# A nanobody at the tyrosine of a beta flower domain

A tyrosine, flanked by an arginine, acidic residues and a proline-rich loop, marks this site on a 4-fold beta flower domain-containing protein from a Dehalococcoidia bacterium. The binder is a nanobody. The structures and binding effects described here, however plausible, are computed predictions and not measurements.

Target sequence: MEAIYDSRGHVLGWRRRATIFDPAGNPRAFISQRALFTYDGKFLGRLEDGWYRDPEGHPVAFEAHASGGPMRPVLQPGAVPPLPDPDPAPLPVGPLPPPPRIRSSKWSPLDWDRFLRGAPVAYQ

Starting nanobody: QVQLVESGGGSVQAGGSLRLSCVASGDISRILILGWFRQAPGKEREGVAALFIKTGNTYYADSVKGRFTVSLDNAKNTVYLQMNSLKPEDTALYYCAAYASSYGGGGGDNPKVYWGQGTQVTVSA

Predicted structure:
């Protein structure tokens, strides 16, 4: 079970094995071959070395063990979402991931909610 | 409320074929993924094949790729698993699963998983 943190160090949700849970403990995304997908099959981005990256390779969130990314914030001990039930939704057999993009140290403009919905990203 | 009923399991010699069926009923308009899982004795349940309703795309575990085919008959609300070139390693209890959207969620978030009772497949050497 891994907590997922935003760029300010606040907890966004949880990962258990290959399943991403929202703060209420509901499954929101699954991981197949380091790529994240919605349950209707939309590619969201990648989880590599503890970093959640958008489709362009920019970090959106991280796990406490993350390495090789931007400078991490101090973790904020505020309200922590409840842990998910111990019997999470099983992992479906999922799509092949697209080719990886060059990893960036510049944070994504997406917040976690828009990232999980697969919102488009516009960069300057 | 989705109900799933599997059929078509049985015993076959290695190299043989079987076709499993899974009939879905109830709130089937909310189904996002129809999938097949299997569990051999003493092993964890594993995904075998999946069909994503929105795209029609199908995906397979490496161990069955090229041998198994998942398909959907929308008119009968039935998903099939065609299993060819069966091996003793394919011996397992096979389950149909449906991932269904819930009210109040957006898109593919917050699914509920519904399971069939399972159907036994036994492949002898």

Numbering runs sequentially along each chain, without an antibody scheme. The tyrosine is target Tyr39, and the proline-rich loop spans target residues 89 to 95. Each mutant is made from, and compared with, the template: the best nanobody so far.

## 1. Gly107Thr, Asp109Ser and Pro111Val

This triple CDR3 mutant is predicted to bind far more strongly than the starting design. Thr107 hydrogen-bonds to target Asp40, which glycine only grazes, while Ser109 largely withdraws from target Arg28. Val111 keeps proline's contacts with target Pro27 and Tyr39 and adds a backbone hydrogen bond to Pro27, using an amide hydrogen that proline lacks. Binder Gly108 and Asn110 gain hydrogen bonds to target Arg28 and Asp22, respectively. No single mutation can be credited, and all three enter the template.

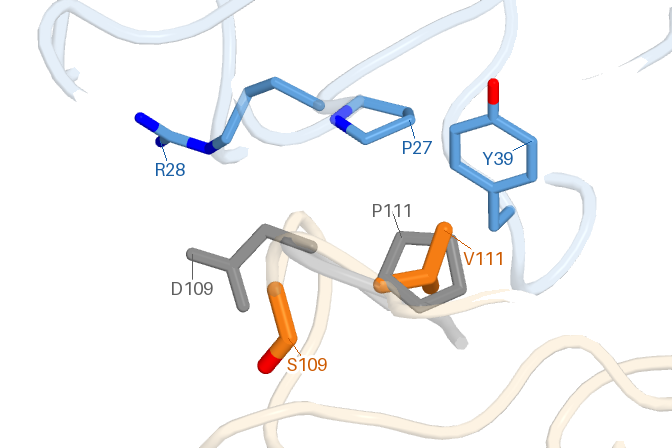
Pro111Val and Asp109Ser near target Pro27, Arg28 and Tyr39, with old side chains gray, new ones orange and target residues blue. Throughout, dashed lines are the polar contacts of just the one model drawn; the text counts only contacts that most of the models share.

## 2. Tyr99Met

Predicted binding under Tyr99Met is impaired. In CDR3, Tyr99 lies against target Tyr39 and Pro92 and hydrogen-bonds to the backbone of Pro90. Methionine touches all three but forms no such bond. The position probably suits a rigid ring with a polar tip, and tyrosine stays.

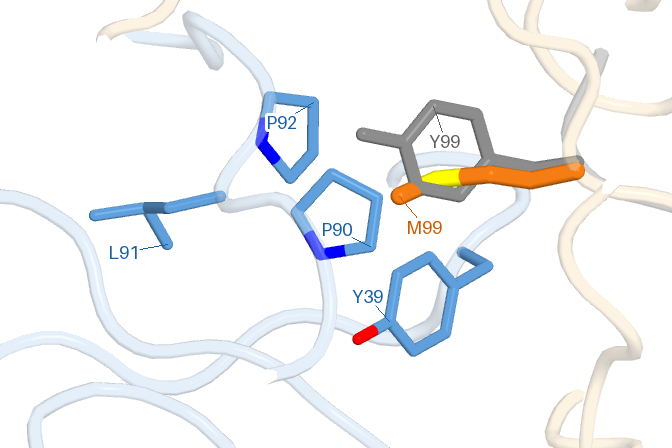
Tyr99Met among target Tyr39, Pro90, Leu91 and Pro92.

## 3. Leu32Glu and Gly108Gln

The model's verdict on this pair is greatly impaired binding. In CDR1, a leucine resting on target Tyr39 becomes a carboxylate near target Asp40, where repulsion is likely. Gln108 reaches target Arg117 but loses glycine's backbone hydrogen bond to Arg28. Either mutation could be responsible, and neither is kept.

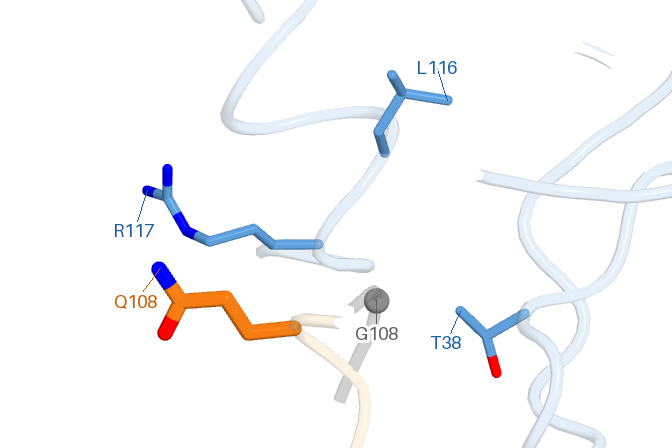
Gly108Gln beside target Thr38, Leu116 and Arg117.

## 4. Tyr59Gln, Tyr99Ile and Val111Tyr

With these mutations, the nanobody is expected to bind much less tightly. In CDR2, Gln59 trades contacts with target Gly94 and Pro95 for Leu91 and Pro92. Ile99 cannot hydrogen-bond to target Pro90, and Tyr111 bonds to the backbone of target Tyr39 instead of Pro27. The whole binder shifts, perhaps to accommodate the larger ring at 111. The template stands.

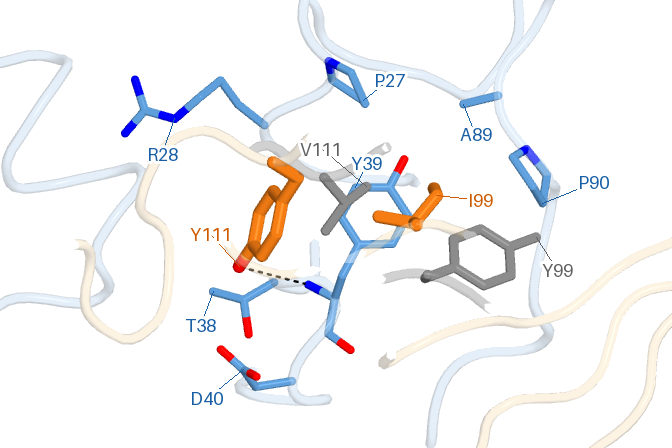
Val111Tyr and Tyr99Ile with target Pro27, Arg28, Tyr39 and Pro90.

## 5. Tyr99Ala and Gly106Arg

Following these mutations, the modelled complex shows much weaker binding. Alanine is too short to maintain any of Tyr99's contacts. In CDR3, Arg106 replaces a glycine that brushes target Asp40 and brings positive charge near target Arg117. Lost packing and repulsion may both contribute, and the pair is discarded.

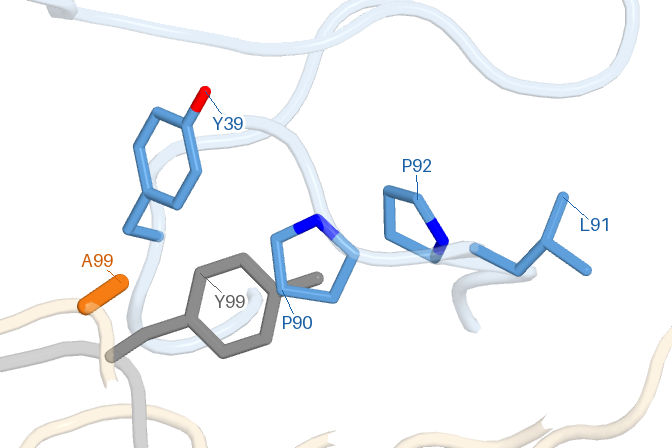
Tyr99Ala facing target Tyr39, Pro90, Leu91 and Pro92.

## 6. Val111Arg

The Val111Arg mutant seems, by prediction, to bind far less strongly than the template. It cannot be placed reliably on the target, so its contacts are unknown. Valine's snug position against target Pro27 and Tyr39 plausibly leaves little room for a long, charged side chain. Valine remains.

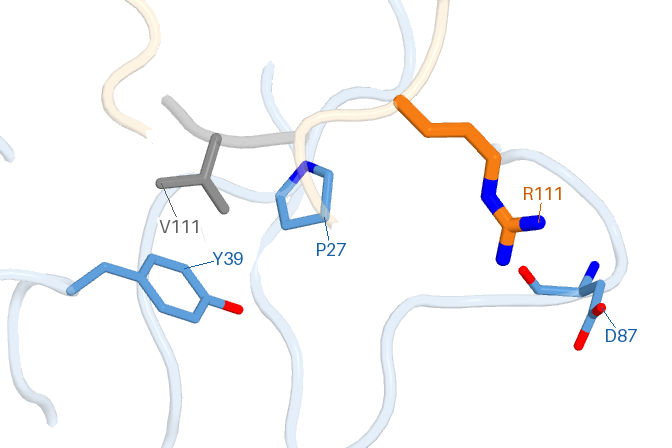
Val111Arg, laid onto the template's pose, near target Pro27, Tyr39 and Asp87.

## 7. Asn110Leu

Computed binding under Asn110Leu is severely impaired. Asparagine hydrogen-bonds to target Asp22 and touches Asn26 and Arg28, whereas leucine retains only Arg28. Binder Ile33, Phe37 and Ala50 also lose contacts with the proline-rich loop. A bulky hydrophobic group in this polar corner may unseat the nanobody, and it is not adopted.

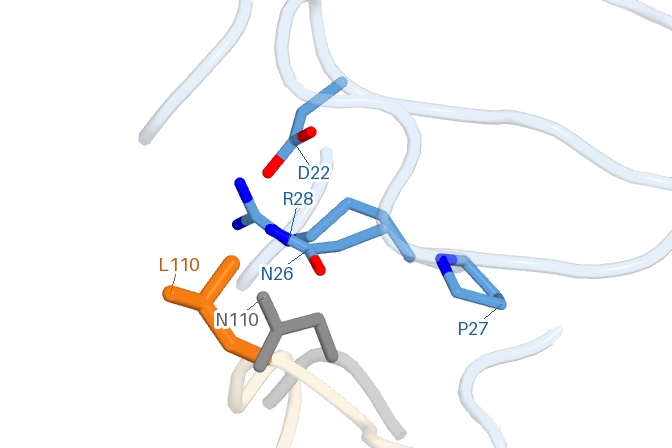
Asn110Leu beside target Asp22, Asn26, Pro27 and Arg28.

## 8. Val111Met

For Val111Met, the model reports greatly impaired binding. Again no dependable arrangement of the complex emerges. Methionine is uncharged, so the fit against target Pro27 and Tyr39 appears to depend on valine's compact shape as well as its hydrophobicity. The template is unchanged.

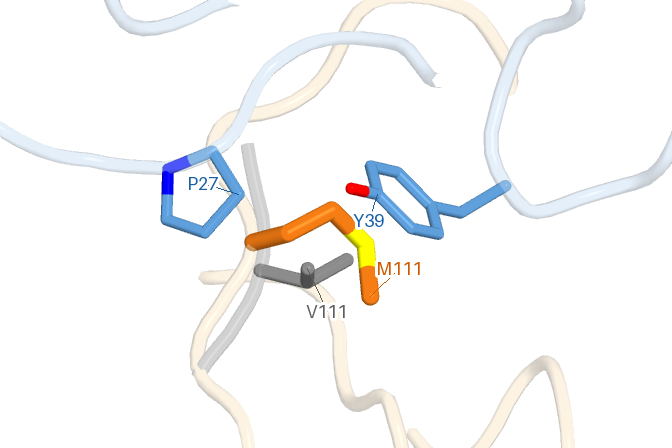
Val111Met near target Pro27 and Tyr39.

## 9. Tyr59Trp

With Tyr59Trp, the binder is predicted to hold the target far less tightly. Tyrosine lies along target Val93, Gly94 and Pro95, but tryptophan touches only Val93, and binder Phe52 loses target Tyr39. The larger ring presumably cannot follow this stretch of loop, so Tyr59 stays.

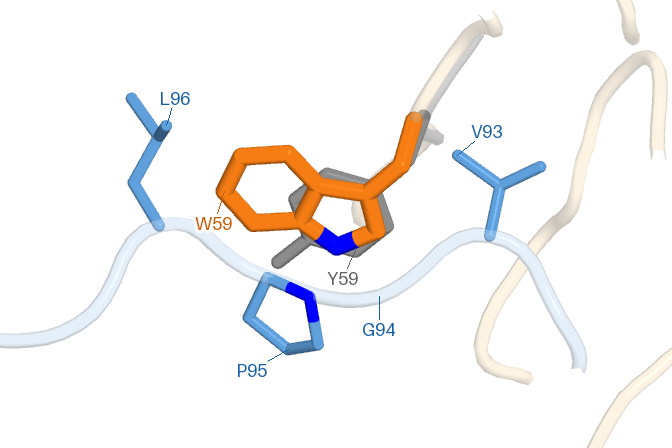
Tyr59Trp along target Val93, Gly94, Pro95 and Leu96.

## 10. Thr107His

Following Thr107His, the complex shows essentially unchanged predicted binding. Histidine preserves the hydrogen bond to target Asp40 and the contact with Lys42, and also reaches Arg117. The position seems to tolerate polar side chains of different sizes. With no clear gain, threonine is retained.

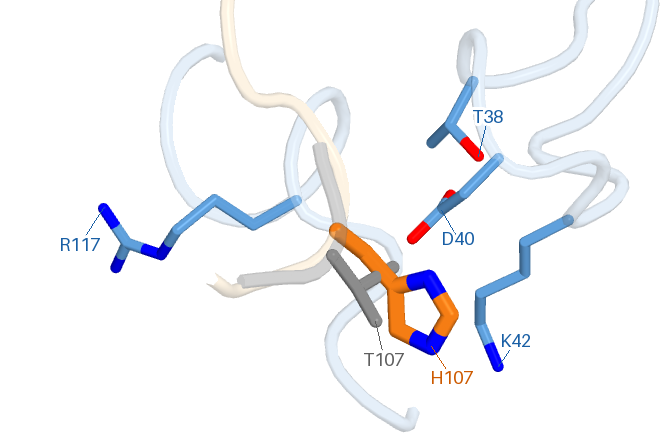
Thr107His with target Thr38, Asp40, Lys42 and Arg117.

## 11. Tyr99Ile and Val111Phe

This double mutant is expected to bind far less strongly than the template. Its position on the target is too uncertain to assign contacts. Removing the ring at 99 while enlarging 111 alters two neighbours of target Tyr39 at once, and their effects cannot be separated. Neither is carried forward.

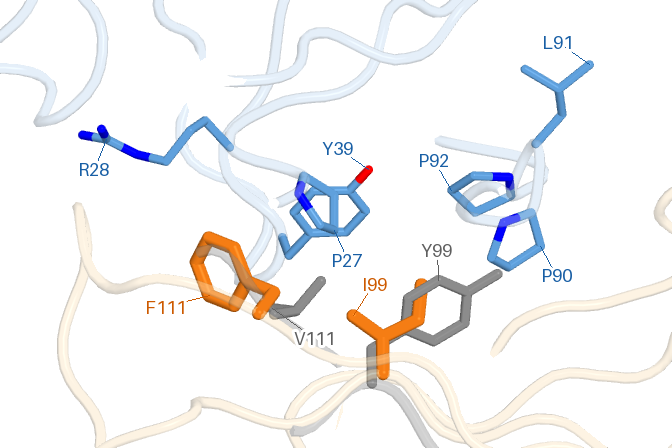
Val111Phe and Tyr99Ile with target Pro27, Tyr39, Pro90 and Pro92.

## 12. Tyr59Gly and Gly106Lys

Modelled binding under this pair is impaired. Gly59 only skims the target stretch from Val93 to Pro95 that tyrosine covers, and Lys106 finds no lasting partner. Binder Asn57 picks up target Pro95, but binder Lys54 loses its salt bridge to target Asp40. The missing ring is a plausible, though not isolated, cause. The template stands.

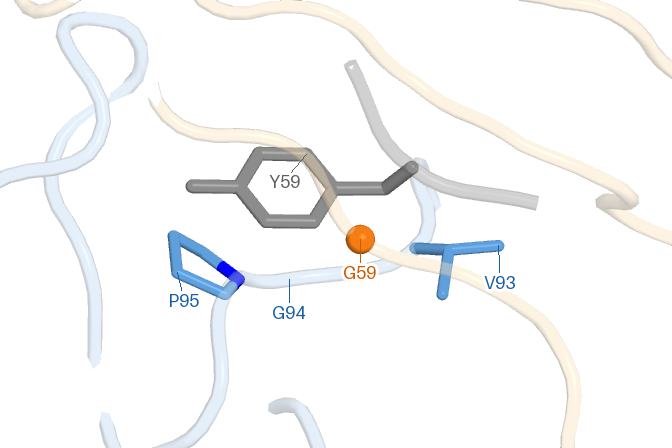
Tyr59Gly opposite target Val93, Gly94 and Pro95.

## 13. Tyr99His and Gly108Asn

The computed result for this pair is greatly impaired binding. His99 reproduces tyrosine's contacts, including its hydrogen bond. Asn108 keeps the backbone bond to target Arg28 and adds one to Leu116. Further along CDR3, however, Asn110 loses target Asp22 and Arg28, and Val111 loses its packing against target Pro27. New contacts may come at the cost of the loop's fit, and both mutations are dropped.

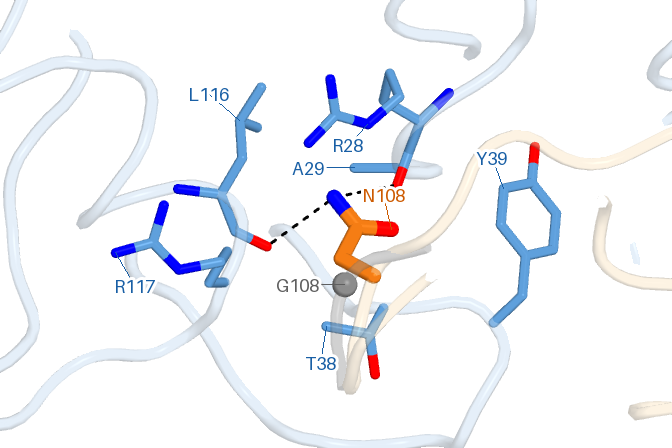
Gly108Asn among target Arg28, Thr38, Leu116 and Arg117.

## 14. Asn110Gly

With Asn110Gly, the nanobody is predicted to bind more tightly. Glycine gives up the hydrogen bond to target Asp22 and only grazes Asp22, Pro27 and Arg28, while binder Lys112 gains a hydrogen bond to target Asn26. Leucine also loses the Asp22 bond, with the opposite outcome, so low bulk or backbone freedom probably matters more here. Gly110 joins the template.

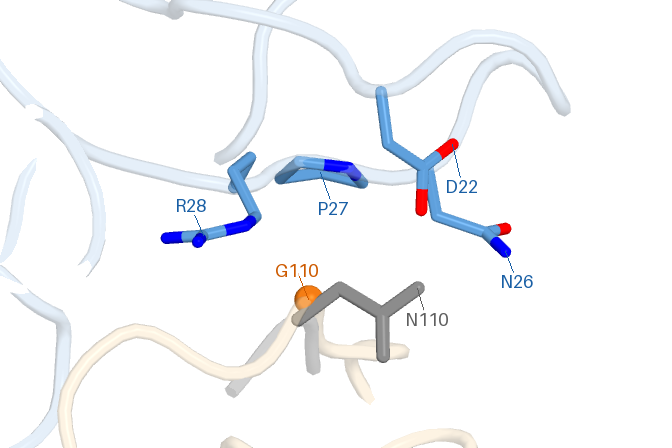
Asn110Gly beside target Asp22, Asn26, Pro27 and Arg28.

## 15. Gly108Pro, Ser109Phe and Gly110Asp

Following these mutations, the modelled complex shows impaired binding. Pro108 loses the backbone hydrogen bond to target Arg28. Phe109, unlike serine, spreads over target Arg28, Thr38, Asp40 and Arg117. Asp110 forms a salt bridge with target Arg28 but approaches the like charge of Asp22, and binder Lys112 loses its bond to target Asn26. The added contacts apparently do not repay the losses, and none of the three is kept.

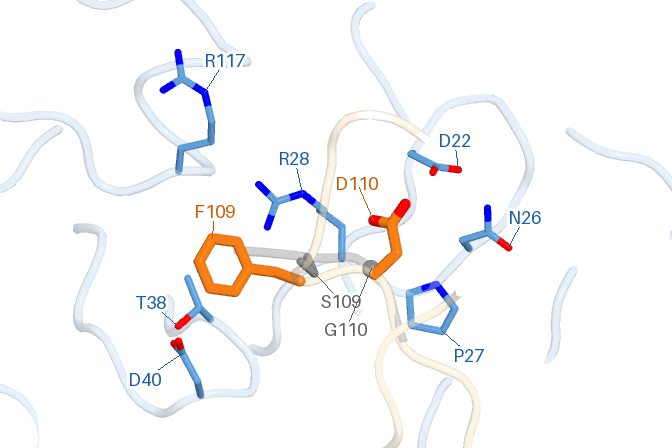
Ser109Phe and Gly110Asp with target Asp22, Asn26, Arg28, Asp40 and Arg117.

## 16. Lys54Arg and Gly104Pro

This mutant is predicted to bind more strongly than the template. The contacts do not explain why: in CDR2, Arg54 touches target Asp40 less than lysine does, and position 104 has no stable partner before or after. Proline might stiffen the glycine-rich CDR3, but neither mutation is tested alone. Both are kept.

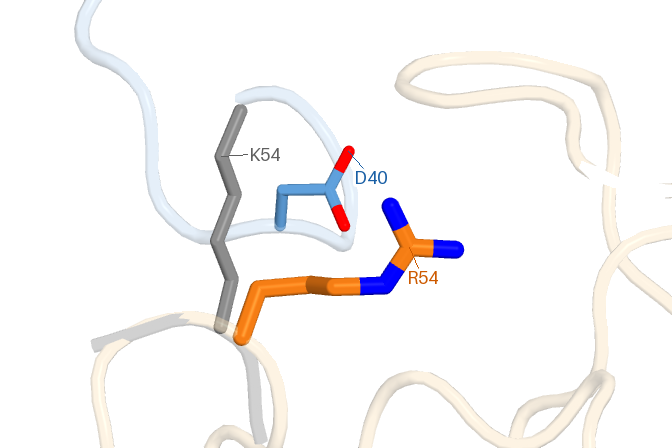
Lys54Arg near target Asp40.

## What the target wants from a binder

The best design is mutant 16, carrying Lys54Arg, Gly104Pro, Gly107Thr, Asp109Ser, Asn110Gly and Pro111Val. Its interface is confidently modelled, and its predicted binding is far stronger than that of the starting nanobody.

Final nanobody: QVQLVESGGGSVQAGGSLRLSCVASGDISRILILGWFRQAPGKEREGVAALFIRTGNTYYADSVKGRFTVSLDNAKNTVYLQMNSLKPEDTALYYCAAYASSYPGGTGSGVKVYWGQGTQVTVSA

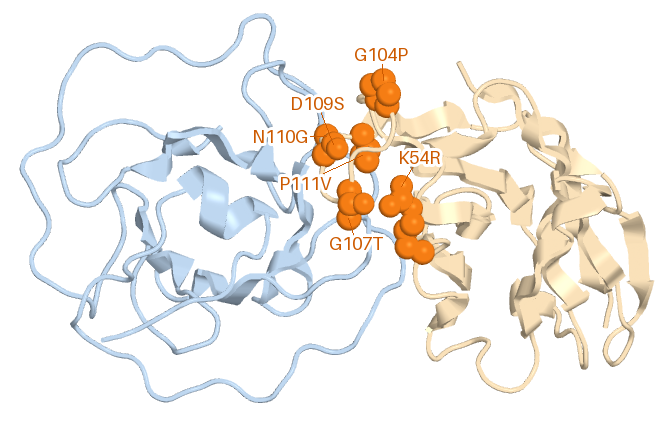
The final complex, with the target pale blue, the binder pale orange and side chains that differ from the start as orange spheres.

The predictions favor surrounding target Tyr39 with hydrophobic and aromatic side chains, here binder Leu32, Ile33, Phe52, Tyr99 and Val111. Tyrosine is preferred at 99, where it also hydrogen-bonds to the backbone of target Pro90, and at 59, where it follows target Val93 to Pro95. Binder Phe37, Val113 and Trp115 complete the cover of target Pro90.

Near target Pro27 and Arg28, the predictions favor small residues and backbone hydrogen bonds: glycine at binder positions 108 and 110 and compact valine at 111, with Lys112 reaching target Asn26. Position 107 accepts threonine or histidine.

They disfavor larger side chains at 111, leucine at 110, tryptophan at 59 and replacement of Tyr99. Placing like charges near target Asp22, Asp40 or Arg117 also looks unwise, although that evidence comes only from combined mutations.